# Antibody changes at a helical site on an HDIG domain-containing metalloprotein

An aspartate with histidines close by on either side marked this largely helical site on the target, an HDIG domain-containing metalloprotein from Eubacteriales. The binder was an antibody Fv. Every structure and outcome described here was computationally predicted, and none was tested experimentally.

The target sequence, possibly a single domain of the protein: MTVEKKLFHVIDDHLLHEKHPSAYLNEISVLPKFEKYPFNMLLDLKKTEQDPFHHPEGDVWNHTMLVIDEAAKRKMESVNPKVFMWAALLHDIGKPAATKLRRGK

The starting Fv: VH: EVQLVESGGGLVQPGGSLRLSCAASGFTFSDYDMVWVRQAPGKGLEWVAFINRDGESTYYADTMKGRFTISRDNSKNTLYLQMNSLRAEDTAVYYCTRSVLSTYSLDVWGQGTLVTVSS VL: DIQMTQSPSSLSASVGDRVTITCSASSSVPPVYWYQQKPGKSPKPWIYRTSNLESGVPSRFSGSGSGTDFTLTISSLQPEDFATYYCQHTFVYEYTFGQGTKVEIK

Residues are numbered sequentially along each chain, not by an antibody scheme. Each round changed the baseline, meaning the best design up to that point.

1. The first change was heavy-chain L101I in CDR-H3, where the leucine lay against target D13, H14 and E18. As a result, predicted affinity was lost, and the baseline stood. The variant could not be placed on the target with confidence, so I can only suspect that branching next to the backbone fitted this spot poorly.

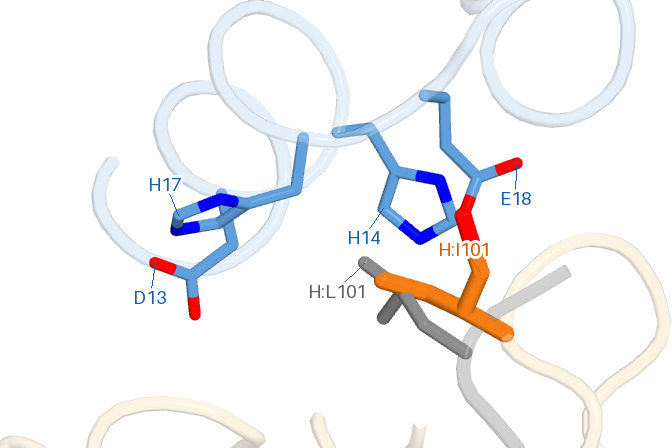
Heavy-chain L101I, with the old side chain gray, the new one orange, and target D13, H14, H17 and E18 blue. Here and below, any dashes link polar atoms that lie close in one sampled model; a bond that most other predictions lack is treated as absent in the text.

2. Light-chain V92I and E94Y came together in CDR-L3. The valine had touched target K6, L7 and V10, and the glutamate had formed a salt bridge with K6. With both in place, modelled binding was weaker than for the baseline, and neither was kept. Isoleucine retained the valine's partners, while tyrosine hydrogen-bonded to K6 and lay along it. Losing the charge pair was a plausible cause, though this round could not separate the changes.

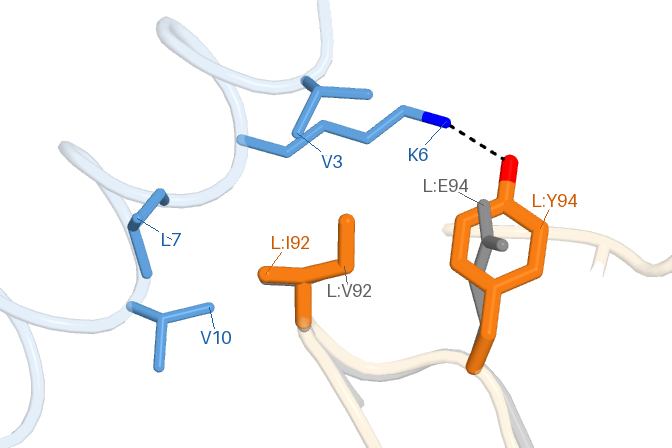
Light-chain V92I and E94Y beside target V3, K6, L7 and V10.

3. Light-chain V92A shortened the same valine that met target K6, L7 and V10. Relative to the baseline, the variant was predicted to bind about the same, and valine stayed. Alanine reached only K6, which suggested that the hydrophobic contacts from this position to L7 and V10 contributed little.

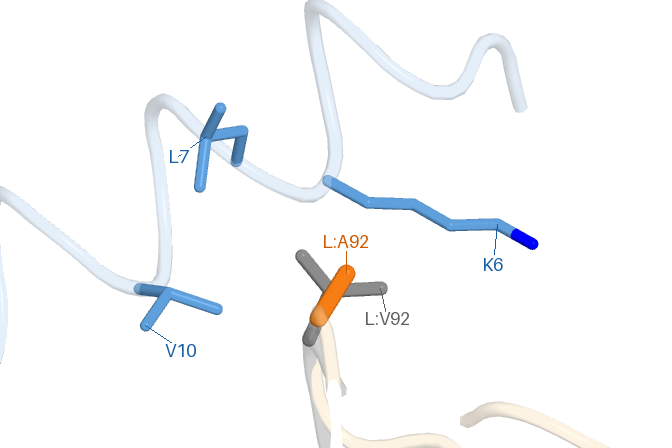
Light-chain V92A with target K6, L7 and V10.

4. Heavy-chain Y104E replaced a CDR-H3 tyrosine that rested on target H14 and Y24 and hydrogen-bonded to H14. The change brought a gain in predicted affinity and became part of the baseline. The contacts did not explain this: glutamate gave up the tyrosine's interactions and sat near the like charge of target E27, while light-chain P30 eased away from target L31.

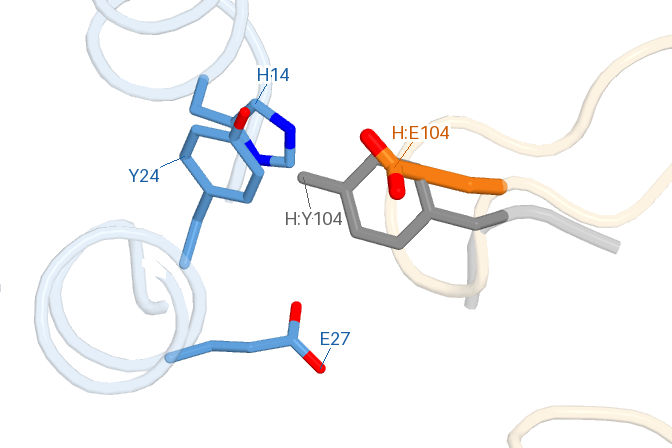
Heavy-chain Y104E with target H14, Y24 and E27.

5. Heavy-chain R53G removed the CDR-H2 side chain that leaned on target H17. With glycine in place, computed binding was far weaker than for the baseline, so arginine was retained. No reliable bound arrangement emerged. Glycine offers nothing to pack against a histidine ring and also loosens a loop, and either might have mattered.

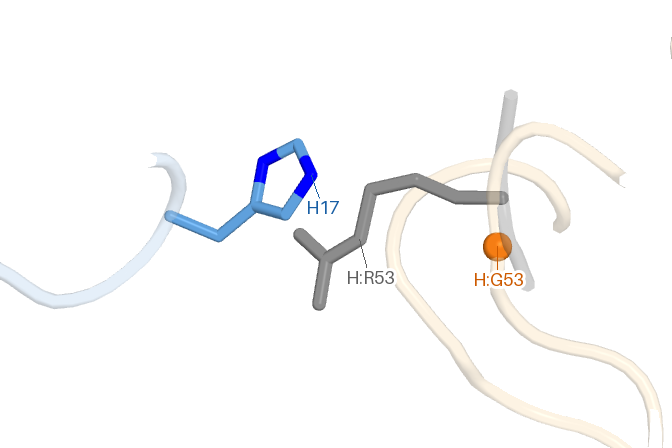
Heavy-chain R53G next to target H17.

6. Light-chain E94Y was now made alone, at the glutamate that both packed against target K6 and paired with its charge. Relative to the baseline, it was predicted to bind far worse and was discarded. Tyrosine still touched K6, but the salt bridge was gone, and heavy-chain Y59 lost its own contact with that lysine. I inferred that a neutral ring was a poor substitute for a carboxylate here.

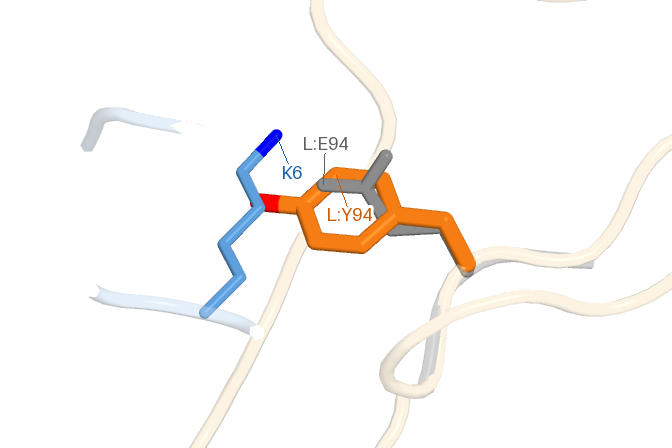
Light-chain E94Y next to target K6.

7. Light-chain Y93L altered the neighboring CDR-L3 tyrosine, which covered target V10 and D13 and hydrogen-bonded to D13. Much predicted affinity was lost as a result, and tyrosine stayed. Leucine kept only V10, although light-chain P30 regained target L31. Being shorter and lacking a hydroxyl, leucine probably had no way to engage the aspartate.

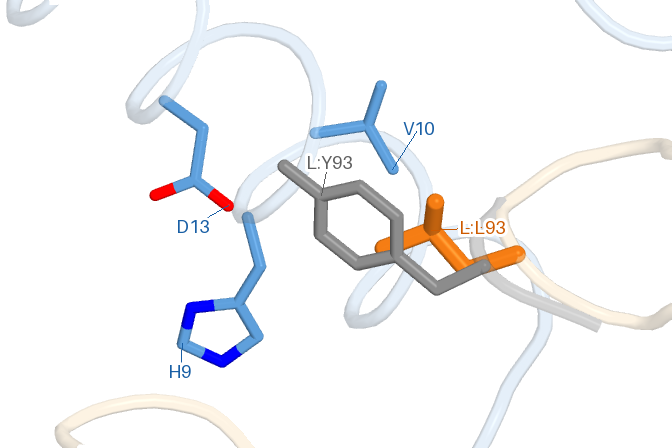
Light-chain Y93L with target H9, V10 and D13.

8. Heavy-chain D54G removed a CDR-H2 aspartate that had no consistent contact with the target. With this change in place, expected binding was about the same as for the baseline, which was retained. Glycine found no steady partner either. Heavy-chain L101 picked up target H17 and light-chain P30 picked up target L31, apparently without net benefit.

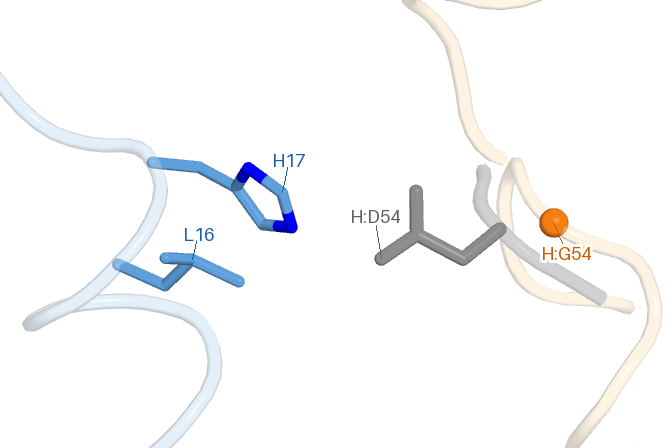
Heavy-chain D54G with target L16 and H17.

9. Light-chain P30L and P31N replaced adjacent CDR-L1 prolines, the first only grazing target L31 and the second resting on target E27. Relative to the baseline, the pair was predicted to bind better, and both were carried forward. Leucine spread across target E27, I28 and L31, and asparagine hydrogen-bonded to E27. Better hydrophobic coverage, a donor for the carboxylate or a freer backbone could each have helped, so neither change could be credited alone.

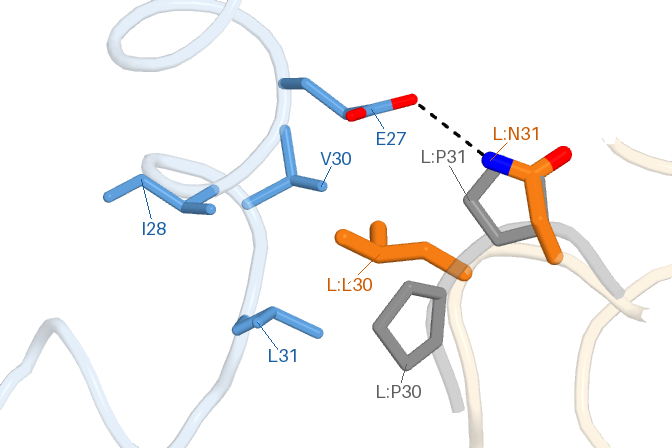
Light-chain P30L and P31N beside target E27, I28, V30 and L31.

10. Heavy-chain R53S put a small polar residue where arginine lay against target H17. The result was a large loss of predicted affinity, and the change was dropped. Serine scarcely reached H17. Heavy-chain N52 gained a hydrogen bond to target D13, and heavy-chain E104 no longer sat near target E27, but these seemingly did not make up for the missing arginine.

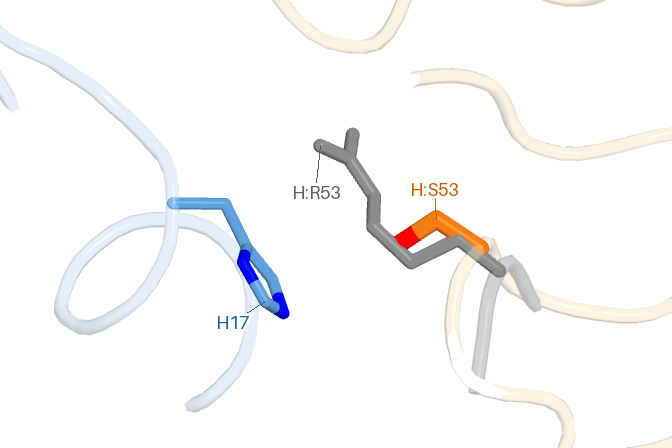
Heavy-chain R53S next to target H17.

11. Heavy-chain R53M was combined with light-chain V92A, changing the arginine on target H17 and the valine on target K6, L7 and V10. With both in place, modelled binding was far weaker, and the baseline stood. Methionine still met H17, while alanine again held only K6. Since V92A had been neutral on an earlier baseline, suspicion fell on R53M, hinting that merely touching H17 was insufficient. That change was not tested alone, however.

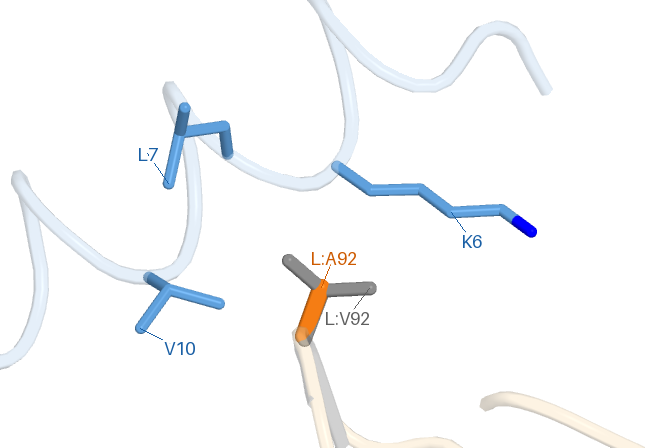
Light-chain V92A beside target K6, L7 and V10.

12. Heavy-chain Y59R replaced a CDR-H2 tyrosine that rested against target K6. Relative to the baseline, it was predicted to bind better and was adopted. Arginine lay along K6 and hydrogen-bonded to its backbone. Nearby, heavy-chain N52 gained a hydrogen bond to target D13, while heavy-chain D54 came close to that like charge. A flexible side chain may have let the loop settle more favorably against the helix.

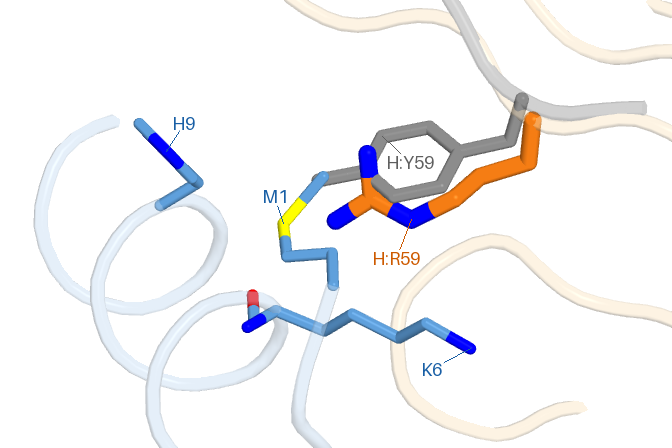
Heavy-chain Y59R with target M1, K6 and H9.

13. Light-chain L30I moved the branch point of the leucine that spanned target E27, I28 and L31. Predicted affinity was neither gained nor lost as a result, and leucine stayed. Isoleucine kept E27 and L31 but missed I28, so that last contact appeared dispensable.

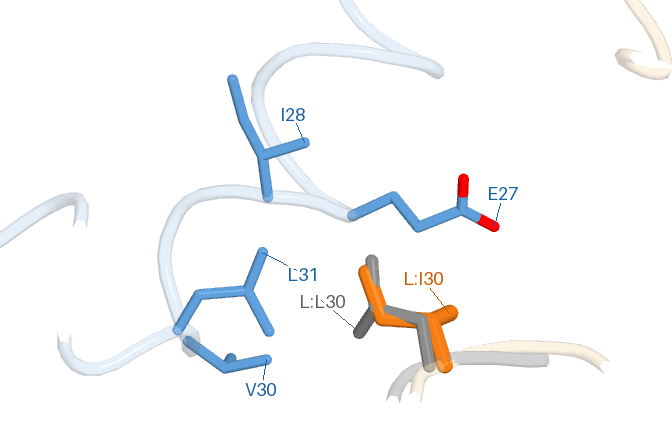
Light-chain L30I with target E27, I28, V30 and L31.

14. Heavy-chain N52R and S57E were paired in CDR-H2, where the asparagine hydrogen-bonded to target D13 and the serine just brushed target H9. With these in place, computed binding was far weaker than for the baseline, and both were discarded. The glutamate packed against H9 and hydrogen-bonded to it, but the new arginine only skimmed H9 and D13. Heavy-chain R53 left target H17 for a salt bridge with D13, heavy-chain E56 lost its salt bridge to target K82, and heavy-chain D33 replaced D54 as the acid near D13. This wider rearrangement probably outweighed the new bonds, though neither change could be singled out.

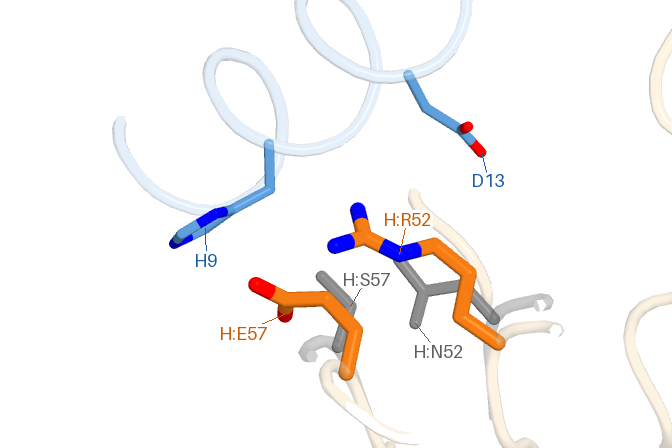
Heavy-chain N52R and S57E beside target H9 and D13.

15. Heavy-chain R53W put a bulky aromatic in place of the arginine on target H17. Predicted affinity fell steeply as a result, and arginine was kept. The variant's placement was too uncertain to read contacts from. Taken with the other substitutions here, this suggested that arginine's combination of reach, flexibility and charge mattered more than bulk.

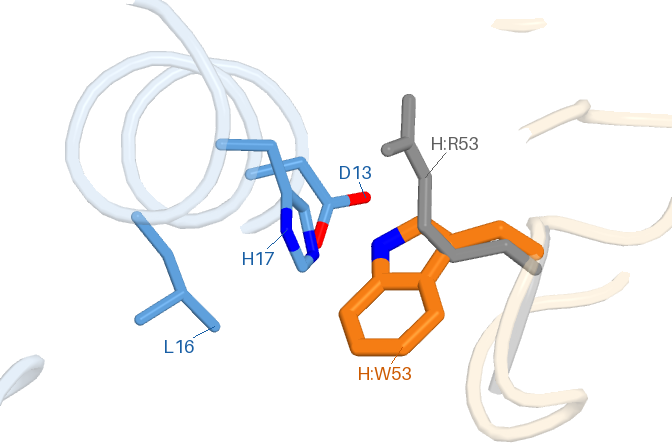
Heavy-chain R53W, laid onto the earlier design's pose, with target D13, L16 and H17.

16. Heavy-chain R59M replaced the arginine that lay along target K6 and bonded to its backbone. With methionine in place, expected binding was about the same as for the baseline, which kept arginine. Methionine touched target M1 and K6 without the hydrogen bond. The gain in round 12 therefore may have owed more to a long, flexible side chain than to that bond or the charge.

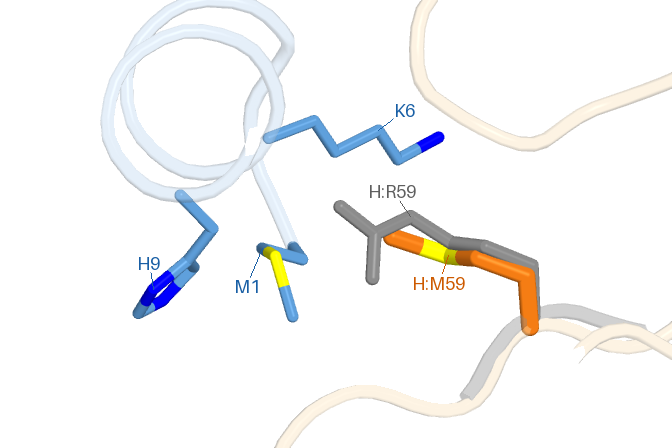
Heavy-chain R59M with target M1, K6 and H9.

17. Light-chain Y93V substituted a small branched residue for the tyrosine that covered target V10 and hydrogen-bonded to target D13. Relative to the baseline, it was predicted to bind far worse and was not kept. There was no trustworthy bound structure to inspect, but the outcome echoed that of leucine and pointed to a need for the ring, its hydroxyl or both.

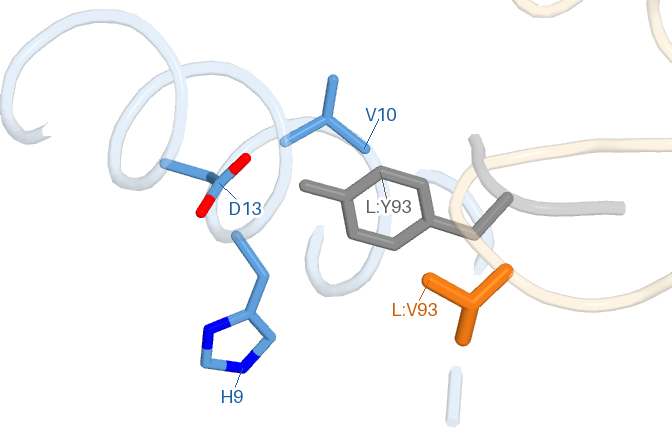
Light-chain Y93V with target H9, V10 and D13.

18. Heavy-chain S57N enlarged the CDR-H2 serine that made only glancing contact with target H9. The change brought neither gain nor loss in predicted affinity, and serine stayed. Asparagine settled against H9 and hydrogen-bonded to target D13. Perhaps those interactions only repaid the cost of stripping water from the polar groups.

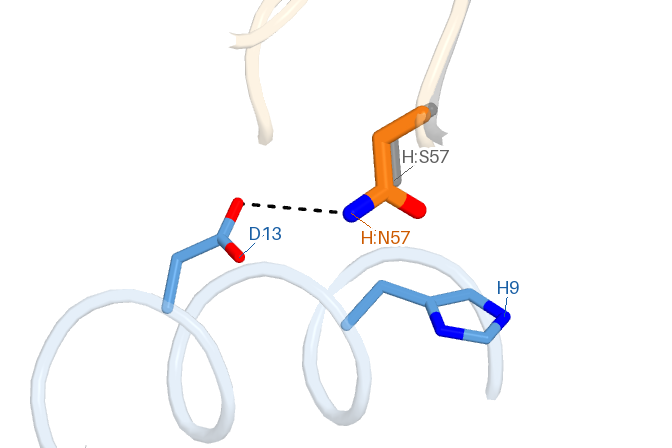
Heavy-chain S57N with target H9 and D13.

The best design overall was the baseline set in round 12, carrying heavy-chain Y59R and Y104E with light-chain P30L and P31N. It was predicted to bind far better than the starting Fv, and its interface was modelled with confidence.

Its sequence: VH: EVQLVESGGGLVQPGGSLRLSCAASGFTFSDYDMVWVRQAPGKGLEWVAFINRDGESTRYADTMKGRFTISRDNSKNTLYLQMNSLRAEDTAVYYCTRSVLSTESLDVWGQGTLVTVSS VL: DIQMTQSPSSLSASVGDRVTITCSASSSVLNVYWYQQKPGKSPKPWIYRTSNLESGVPSRFSGSGSGTDFTLTISSLQPEDFATYYCQHTFVYEYTFGQGTKVEIK

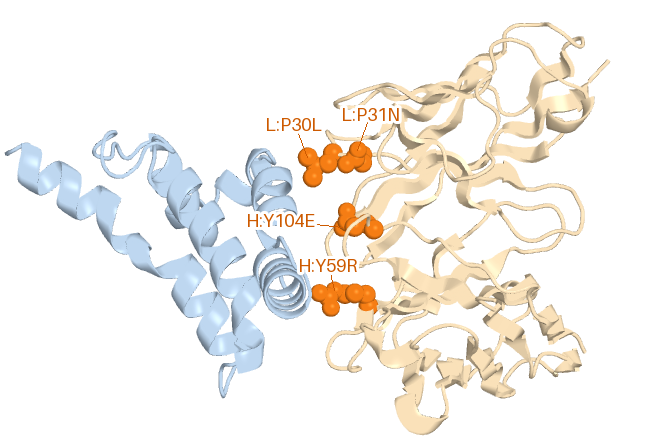
The whole final complex, with the target pale blue, the binder pale orange and the side chains that differ from the start as orange spheres.

For a binder to this site, the predictions most clearly favored arginine at heavy-chain 53 against target H17, tyrosine at light-chain 93 across target V10 and D13, and glutamate at light-chain 94 paired with target K6. They preferred a long, flexible arginine or methionine at heavy-chain 59, also on K6. Along target E27 to L31, they favored leucine or isoleucine at light-chain 30 together with asparagine at 31, beside the salt bridge from light-chain R49 to target E27, which was never varied. Leucine did better than isoleucine at heavy-chain 101, and glutamate better than tyrosine at heavy-chain 104, though contacts explained neither preference. Light-chain 92 accepted valine or alanine.

The predictions argued against shrinking heavy-chain R53 or making it tryptophan, putting an aliphatic residue at light-chain 93, trading the light-chain E94 salt bridge for a ring, and introducing heavy-chain N52R and S57E together. Extra contacts alone were a poor guide, since several variants gained them without any improvement in predicted binding.